The target is a TIGR02147 family protein, or possibly one domain of it, from an unclassified Bdellovibrio: MRQPDIFEFLNVHHFLQQMYAYRKFAEKNFSYQMWAEEMGIKDRSYLRQVVMGKRGVNAEMIERFLLNMKLNELEQQYFHILNEYSTTTTNELRDELGKKLIGLIKQKETL

The starting binder is a nanobody: DVQLVESGGGLVQPGGSLRLSCAASESFFRDHVSAWYRQGPGEQRELVAVIISPTSTSYADSVKGRFTISRDNAKNMVYLLMSNLRPEDTAVYYCNRHSREPWGQGTQVTVSS

Here is the predicted structure of the unmutated complex.
Amino acid sequence: MRQPDIFEFLNVHHFLQQMYAYRKFAEKNFSYQMWAEEMGIKDRSYLRQVVMGKRGVNAEMIERFLLNMKLNELEQQYFHILNEYSTTTTNELRDELGKKLIGLIKQKETL
Amino acid sequence: DVQLVESGGGLVQPGGSLRLSCAASESFFRDHVSAWYRQGPGEQRELVAVIISPTSTSYADSVKGRFTISRDNAKNMVYLLMSNLRPEDTAVYYCNRHSREPWGQGTQVTVSS
């Protein structure tokens, strides 16, 4: 199993779930408790609910995930847009966010 | 596990058209970016088209206006409609989520007079 590439995803929670699965595979004792401790989150059940999509990824959680996963600048931009894309219900906003995601994918590919 | 099956390639004259199809196992493309790539003789694999939604697509400059990517989520299928084909479009065409393993066998497109 390889580290998930965020540019493959159209759902932020699915990306987070694959990140958990990857670390579980790569690190013998990895758990939501360890992940919560790394991120400074007291309640591992809250972290799990966010990852599983039962709760949204709010601004504080975005910051904690970005610091923890050490995403590069382009990946961080994609994460922000992907989070909004995952939660929007309006077709017009979803279309605008989709265009931003494609723009970032093109930037990654030109290098 | 995951299997990608590209089809619809063939030999065609310049100016012709082809429709490529990509079948994937289960929900491979659900909640993921879908793309077509191609690899010409002696060349590296290059991105040809990307689709996020019916209104959010992107194309390599060399195929813009001639190629159309689409997908059918219910059938777990991705398509590439190629029009006004040129000899430079000769390549093996691959579908994927975005430039990552696994790769299918691809489908050969040959444009020759």

The site joins two stretches of the target. Near the N-terminus, helical E8 adjoins the loop residues F9, L10 and N11. Toward the C-terminus, a helical surface presents G98, L101, I102 and I105, flanked by the charged D95, K106, K108 and E109. The nanobody meets the first stretch with CDR1, the second with CDR2, and both with CDR3. Numbering is sequential along each chain rather than by an antibody scheme.

Every structure here is computed, and every statement about binding rests on a prediction, not a measurement. Each mutant alters the nanobody and is compared with the current lead, initially the starting sequence.

H98->W changes a CDR3 histidine that lies against target E8, I105 and K108 and hydrogen-bonds to E109. The mutant is predicted to destabilize the complex. Tryptophan keeps only the contact with E8, probably because its larger ring cannot sit where histidine reaches both stretches of the site.

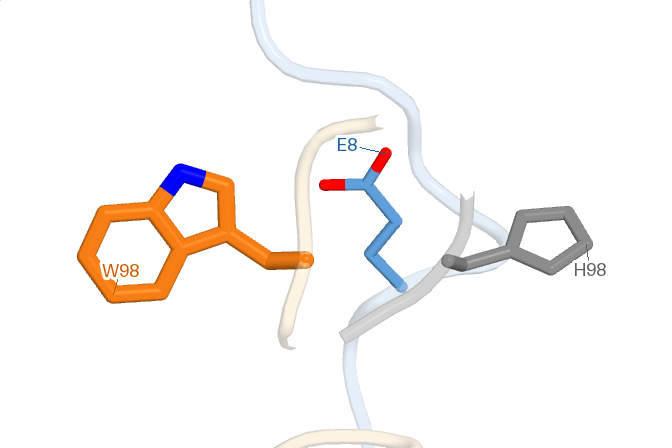
H98->W near target E8, with the old binder laid onto the new pose; in the close-ups, the old side chain is gray, the new one orange and target residues blue. Dashes in these pictures mark polar contacts in a single prediction; the text follows the consensus of the predictions, so the two can differ.

In CDR2, S58->K replaces a serine resting on target I102 and K106. The modelled interface deteriorates. Lysine touches the same residues, but its length and a positive charge brought toward K106 may both count against it.

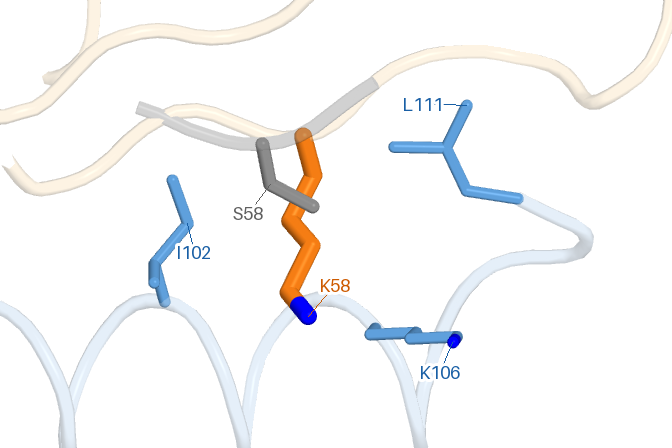
S58->K with target I102, K106 and L111.

R100->T alters a CDR3 arginine that only grazes target R2, Q3 and D5. This change is predicted to stabilize the complex, and the mutant becomes the current lead. Threonine hydrogen-bonds to target R2 and E8 and also rests against E8. A short hydroxyl-bearing side chain seems to suit this spot, and removing a positive charge near R2 may help.

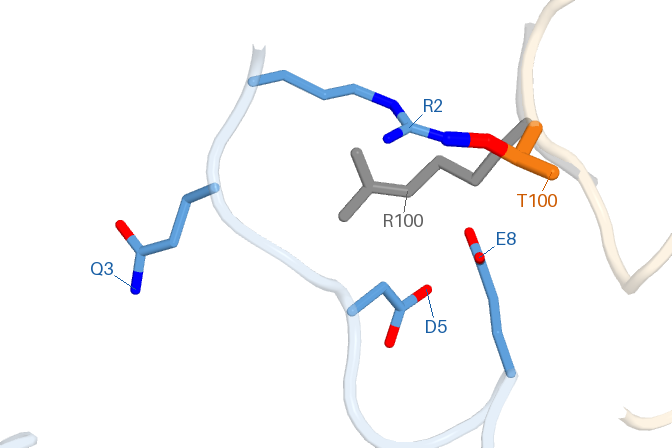
R100->T with target R2, Q3, D5 and E8.

V50->M lengthens a CDR2 side chain that sits on target I102. The modelled interface deteriorates, and valine stays. Methionine touches I105 instead, suggesting that the longer chain overshoots a contact the compact valine makes well.

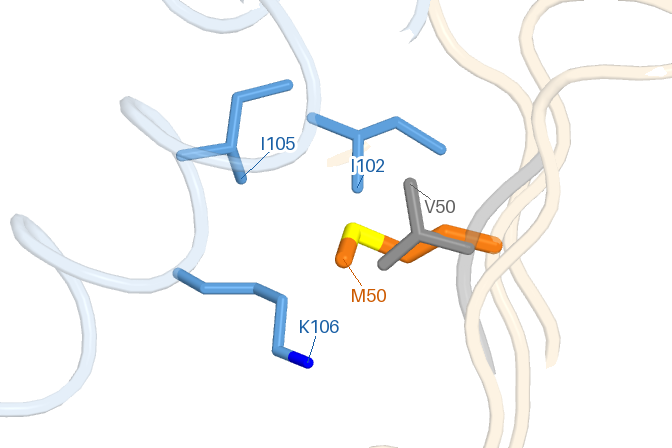
V50->M with target I102, I105 and K106.

R97->I removes the CDR3 arginine that forms a salt bridge with target E8. Predicted stability is essentially unchanged, so the current lead is retained. Isoleucine finds no lasting partner, and binder H32, S56 and H98 lose contacts with target E8, G98 and E109, respectively. However, binder Y37 now hydrogen-bonds to E109 and binder S99 meets target F9, gains that may offset the losses.

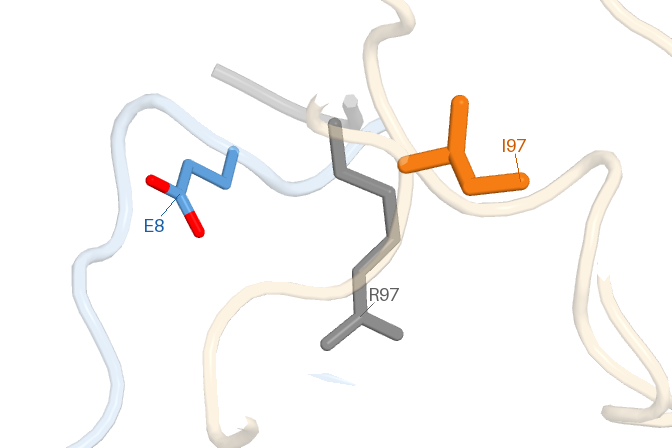
R97->I with target E8.

R97->K changes the same partner of target E8 while conserving its charge. The modelled interface deteriorates sharply. Lysine still forms the salt bridge, but it lies close to the positive target R2, while binder H32 loses E8 and F9 and binder V50 loses I102. Since isoleucine is tolerated, a misplaced charge and disturbed packing nearby are likelier causes than a strict need for arginine.

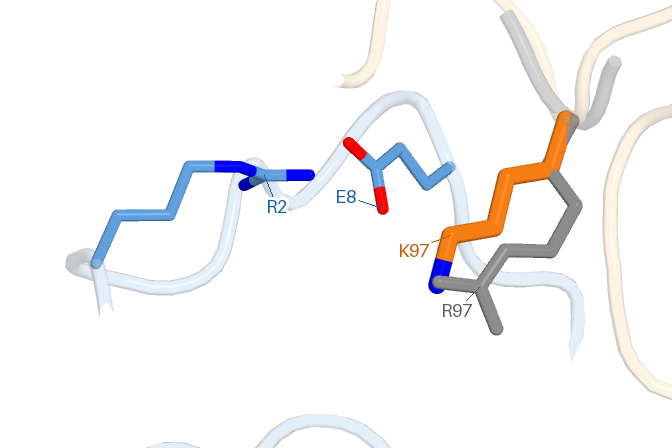
R97->K with target R2 and E8.

In CDR1, R30->M replaces an arginine that merely brushes target H14. The modelled interface holds steady, and the change is not kept. Methionine is just as peripheral, which probably explains why losing the charge matters little.

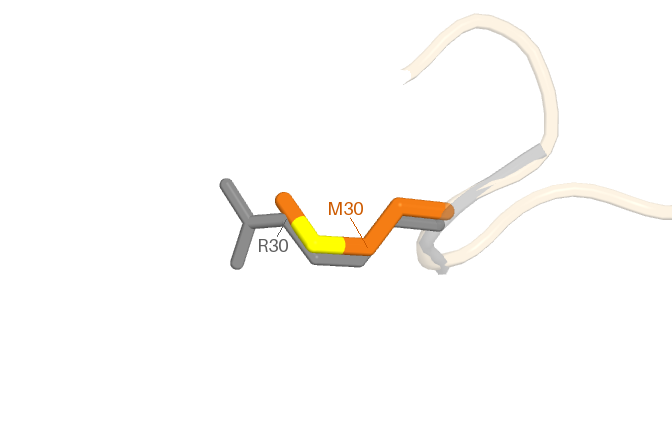
R30->M, with no target residue close enough to be drawn.

S99->P changes a CDR3 serine in marginal contact with target E109. Proline is predicted to destabilize the complex. It too scarcely reaches E109, so the contacts offer no explanation, though its ring may constrain the loop unfavorably.

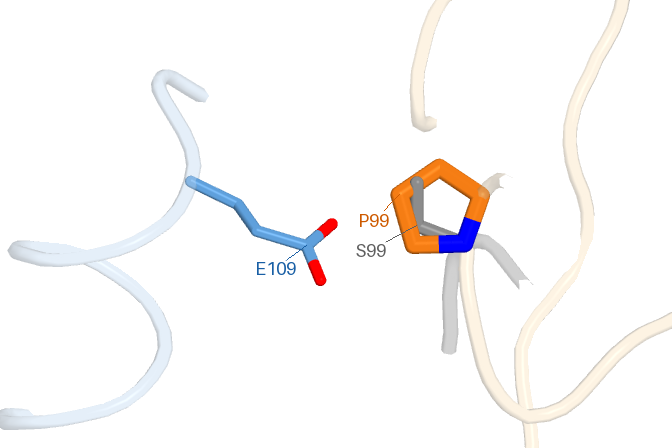
S99->P with target E109.

S58->K is now made in the lead carrying T100, where the serine still lies against target I102 and K106. Here it is predicted to destabilize the complex severely. No reliable binding arrangement emerges, so new contacts cannot be assigned, but the result again suggests that a long cation fits poorly beside K106.

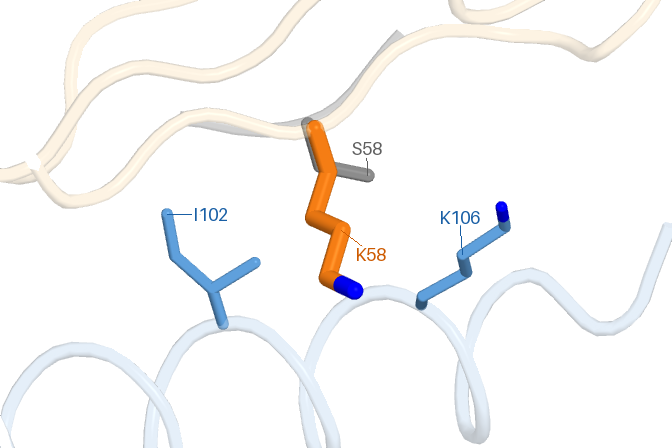
S58->K with target I102 and K106.

I52->R changes a CDR2 isoleucine nestled among target L10, Y85, L101 and I102. The modelled interface deteriorates drastically, and the nanobody can no longer be placed with confidence. This largely nonpolar patch probably offers too little room for arginine and little compensation for burying its charge.

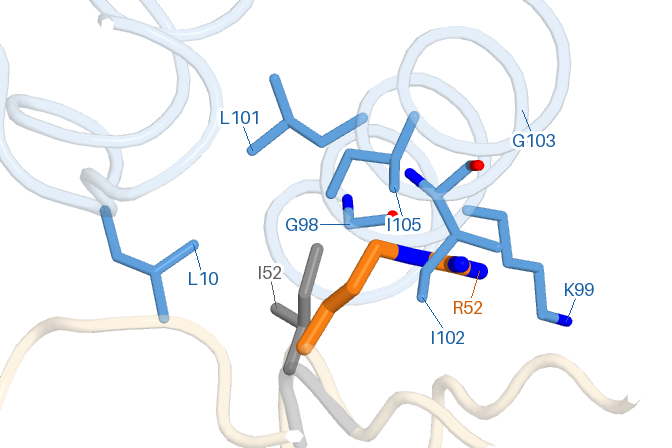
I52->R laid onto the earlier design's pose, with target residues including L10, G98, L101 and I102.

Next door, S53->H enlarges a serine that hardly reaches target D95. The mutant is predicted to destabilize the complex. Histidine only skims target Y85, R94 and D95, while binder V50 and S58 both lose I102. The ring may shift CDR2 without gaining a firm contact of its own.

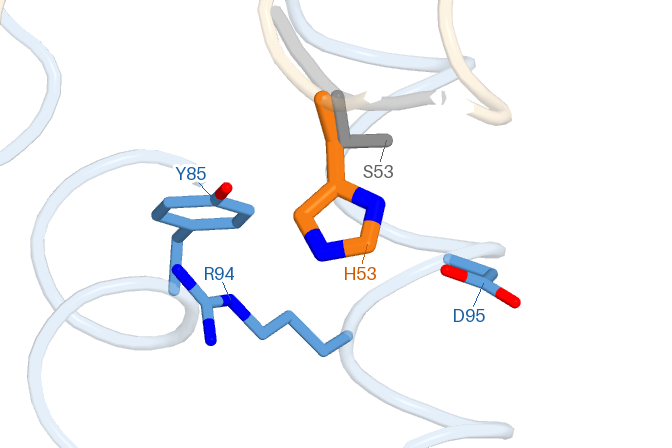
S53->H with target Y85, R94 and D95.

I52->F puts an aromatic ring in place of the isoleucine that contacts target L10, Y85, L101 and I102. A large destabilization is predicted, and the position of the nanobody is again uncertain. Phenylalanine is nonpolar yet fares badly like arginine, so size and shape appear to matter here, not hydrophobicity alone.

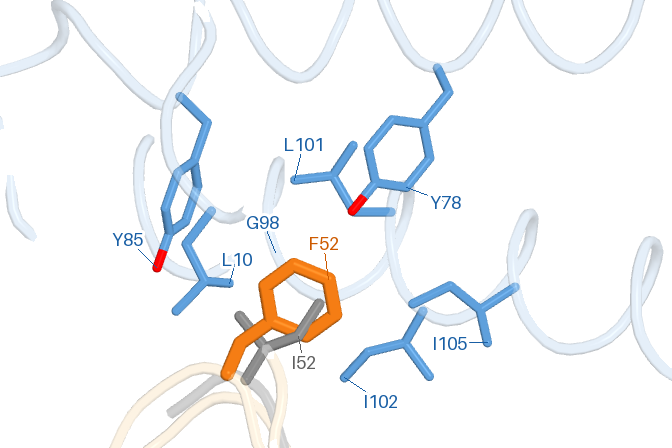
I52->F with target residues including L10, Y85, L101 and I102.

V50->Y returns to the valine on target I102. The modelled interface deteriorates. Tyrosine reaches both I102 and I105, but the framework residue L47 of the binder loses target E109. Taken with methionine, this suggests that extra bulk at position 50 disturbs the fit even when it adds a contact.

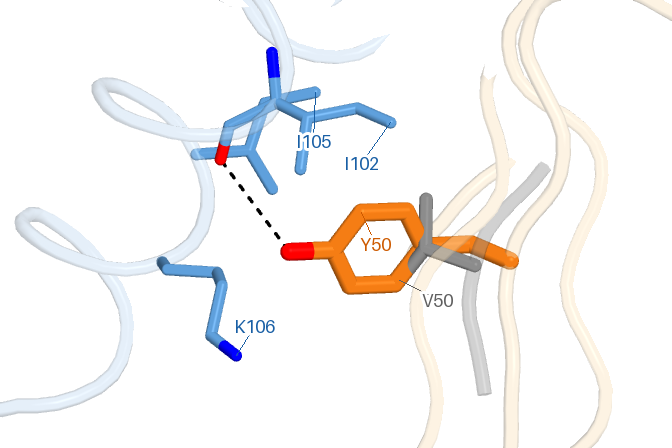
V50->Y with target I102, I105 and K106.

S58->R places arginine where serine meets target I102 and K106. It is predicted to destabilize the complex strongly, and no dependable arrangement is found. Arginine shares lysine's length and charge, so these mutants cannot distinguish crowding from repulsion by K106.

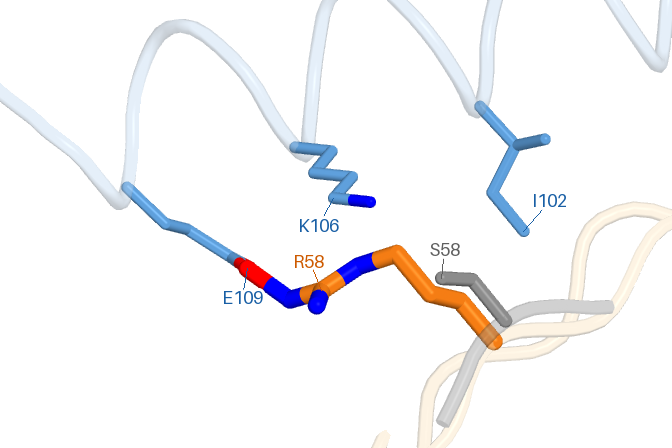
S58->R with target I102, K106 and E109.

S56->V changes a CDR2 serine lying over target G98. The modelled interface improves, and this mutant takes over as the current lead. Valine contacts target D95, G98, K99 and I102, probably filling the hollow that glycine leaves on the helix. Elsewhere, binder S58 gains a hydrogen bond to target K106, and binder E101 settles against target R2 as T100 gives up its hydrogen bond to that arginine.

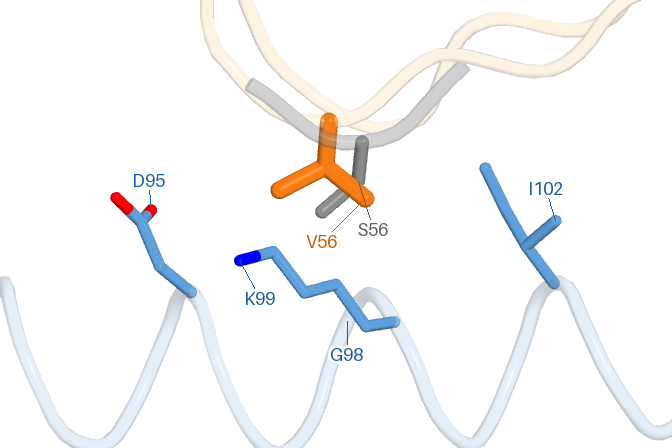
S56->V with target D95, G98, K99 and I102.

D31->G removes the side chain of a CDR1 residue that touches target N11 and makes a backbone-to-backbone hydrogen bond with L10. No appreciable effect on stability is predicted, and aspartate remains. Glycine loses N11 but preserves the hydrogen bond, suggesting that the main chain does most of the work here.

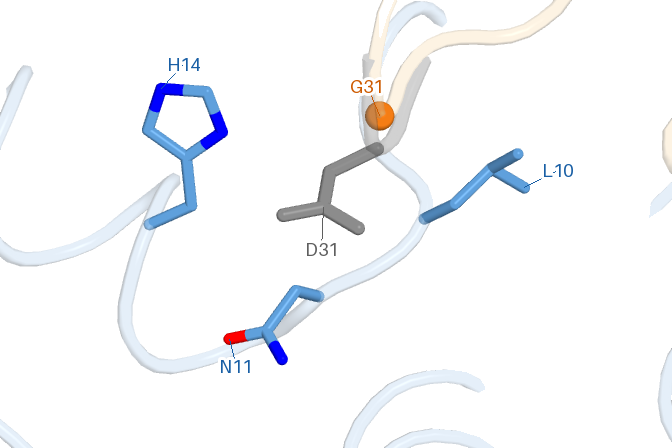
D31->G with target L10, N11 and H14.

V33->A shortens a CDR1 valine that contacts target E8, L10 and I105 and hydrogen-bonds to E8 through the backbone. The change is predicted to destabilize the complex. Alanine barely reaches these residues, and the backbone bond is no longer seen. Binder H98 gains target I105 but loses F7 and a hydrogen bond to D5. Valine's branches probably fill the space between the two stretches of the site and steady the backbone pairing.

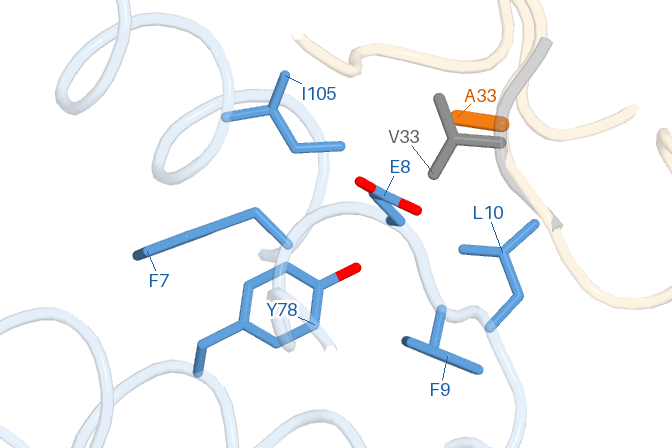
V33->A with target residues including E8, L10 and I105.

H32->Y changes the CDR1 histidine that lies against target E8 and F9. The modelled interface improves, making this mutant the current lead. Tyrosine keeps both contacts and extends to target H14, which binder F28 and D31 now also touch. Binder H98 gains target I105 and loses its hydrogen bond to D5. The longer aromatic side chain appears to help CDR1 settle against H14.

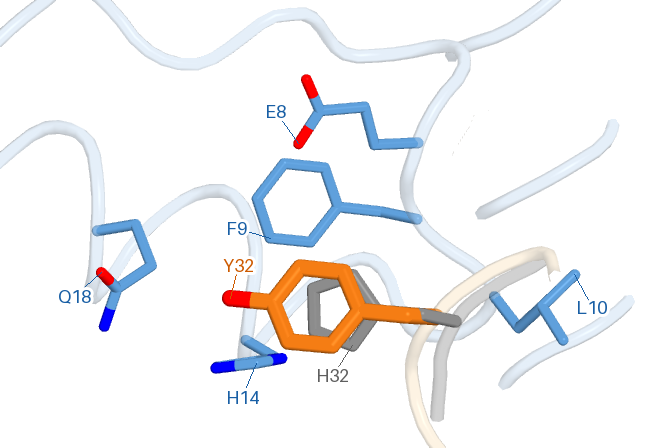
H32->Y with target E8, F9, L10, H14 and Q18.

The best design overall carries R100->T + S56->V + H32->Y. Its interface is modelled with confidence and is predicted to be far more stable than the starting one.

Its sequence is: DVQLVESGGGLVQPGGSLRLSCAASESFFRDYVSAWYRQGPGEQRELVAVIISPTVTSYADSVKGRFTISRDNAKNMVYLLMSNLRPEDTAVYYCNRHSTEPWGQGTQVTVSS

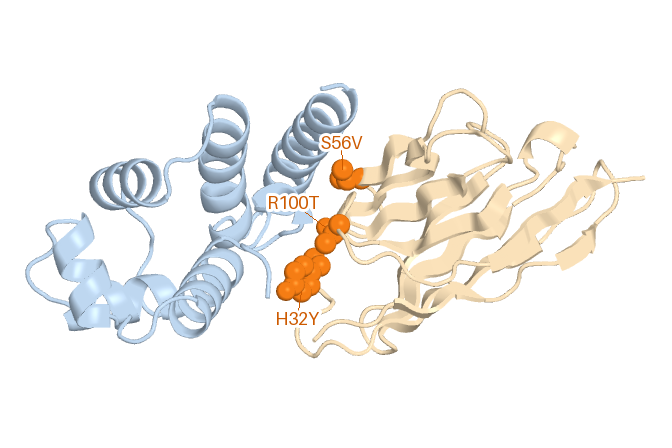
The whole final complex, with the target pale blue, the binder pale orange and the side chains that differ from the start as orange spheres.

For this target, the predictions favor compact, branched, nonpolar side chains against the C-terminal helical surface: binder V50 on I102, I52 among L10, Y85, L101 and I102, V56 over G98, and V33 between L10 and I105. Along the N-terminal stretch, they favor backbone pairing of binder positions 31 and 33 with target L10 and E8, and a tyrosine at 32 spanning F9 and H14. Polar groups complete the fit, with binder T100 hydrogen-bonded to target E8, H98 to E109 and the small S58 to K106. Binder R97 pairs with E8, although isoleucine is tolerated there, and positions 30 and 31 each accept the substitution tried.

The predictions argue against extra bulk at binder positions 50, 52, 53 and 98, shrinking V33, and proline at 99. They also disfavor long, positively charged side chains near the target's own cations, whether lysine or arginine at 58 beside K106 or lysine at 97 beside R2.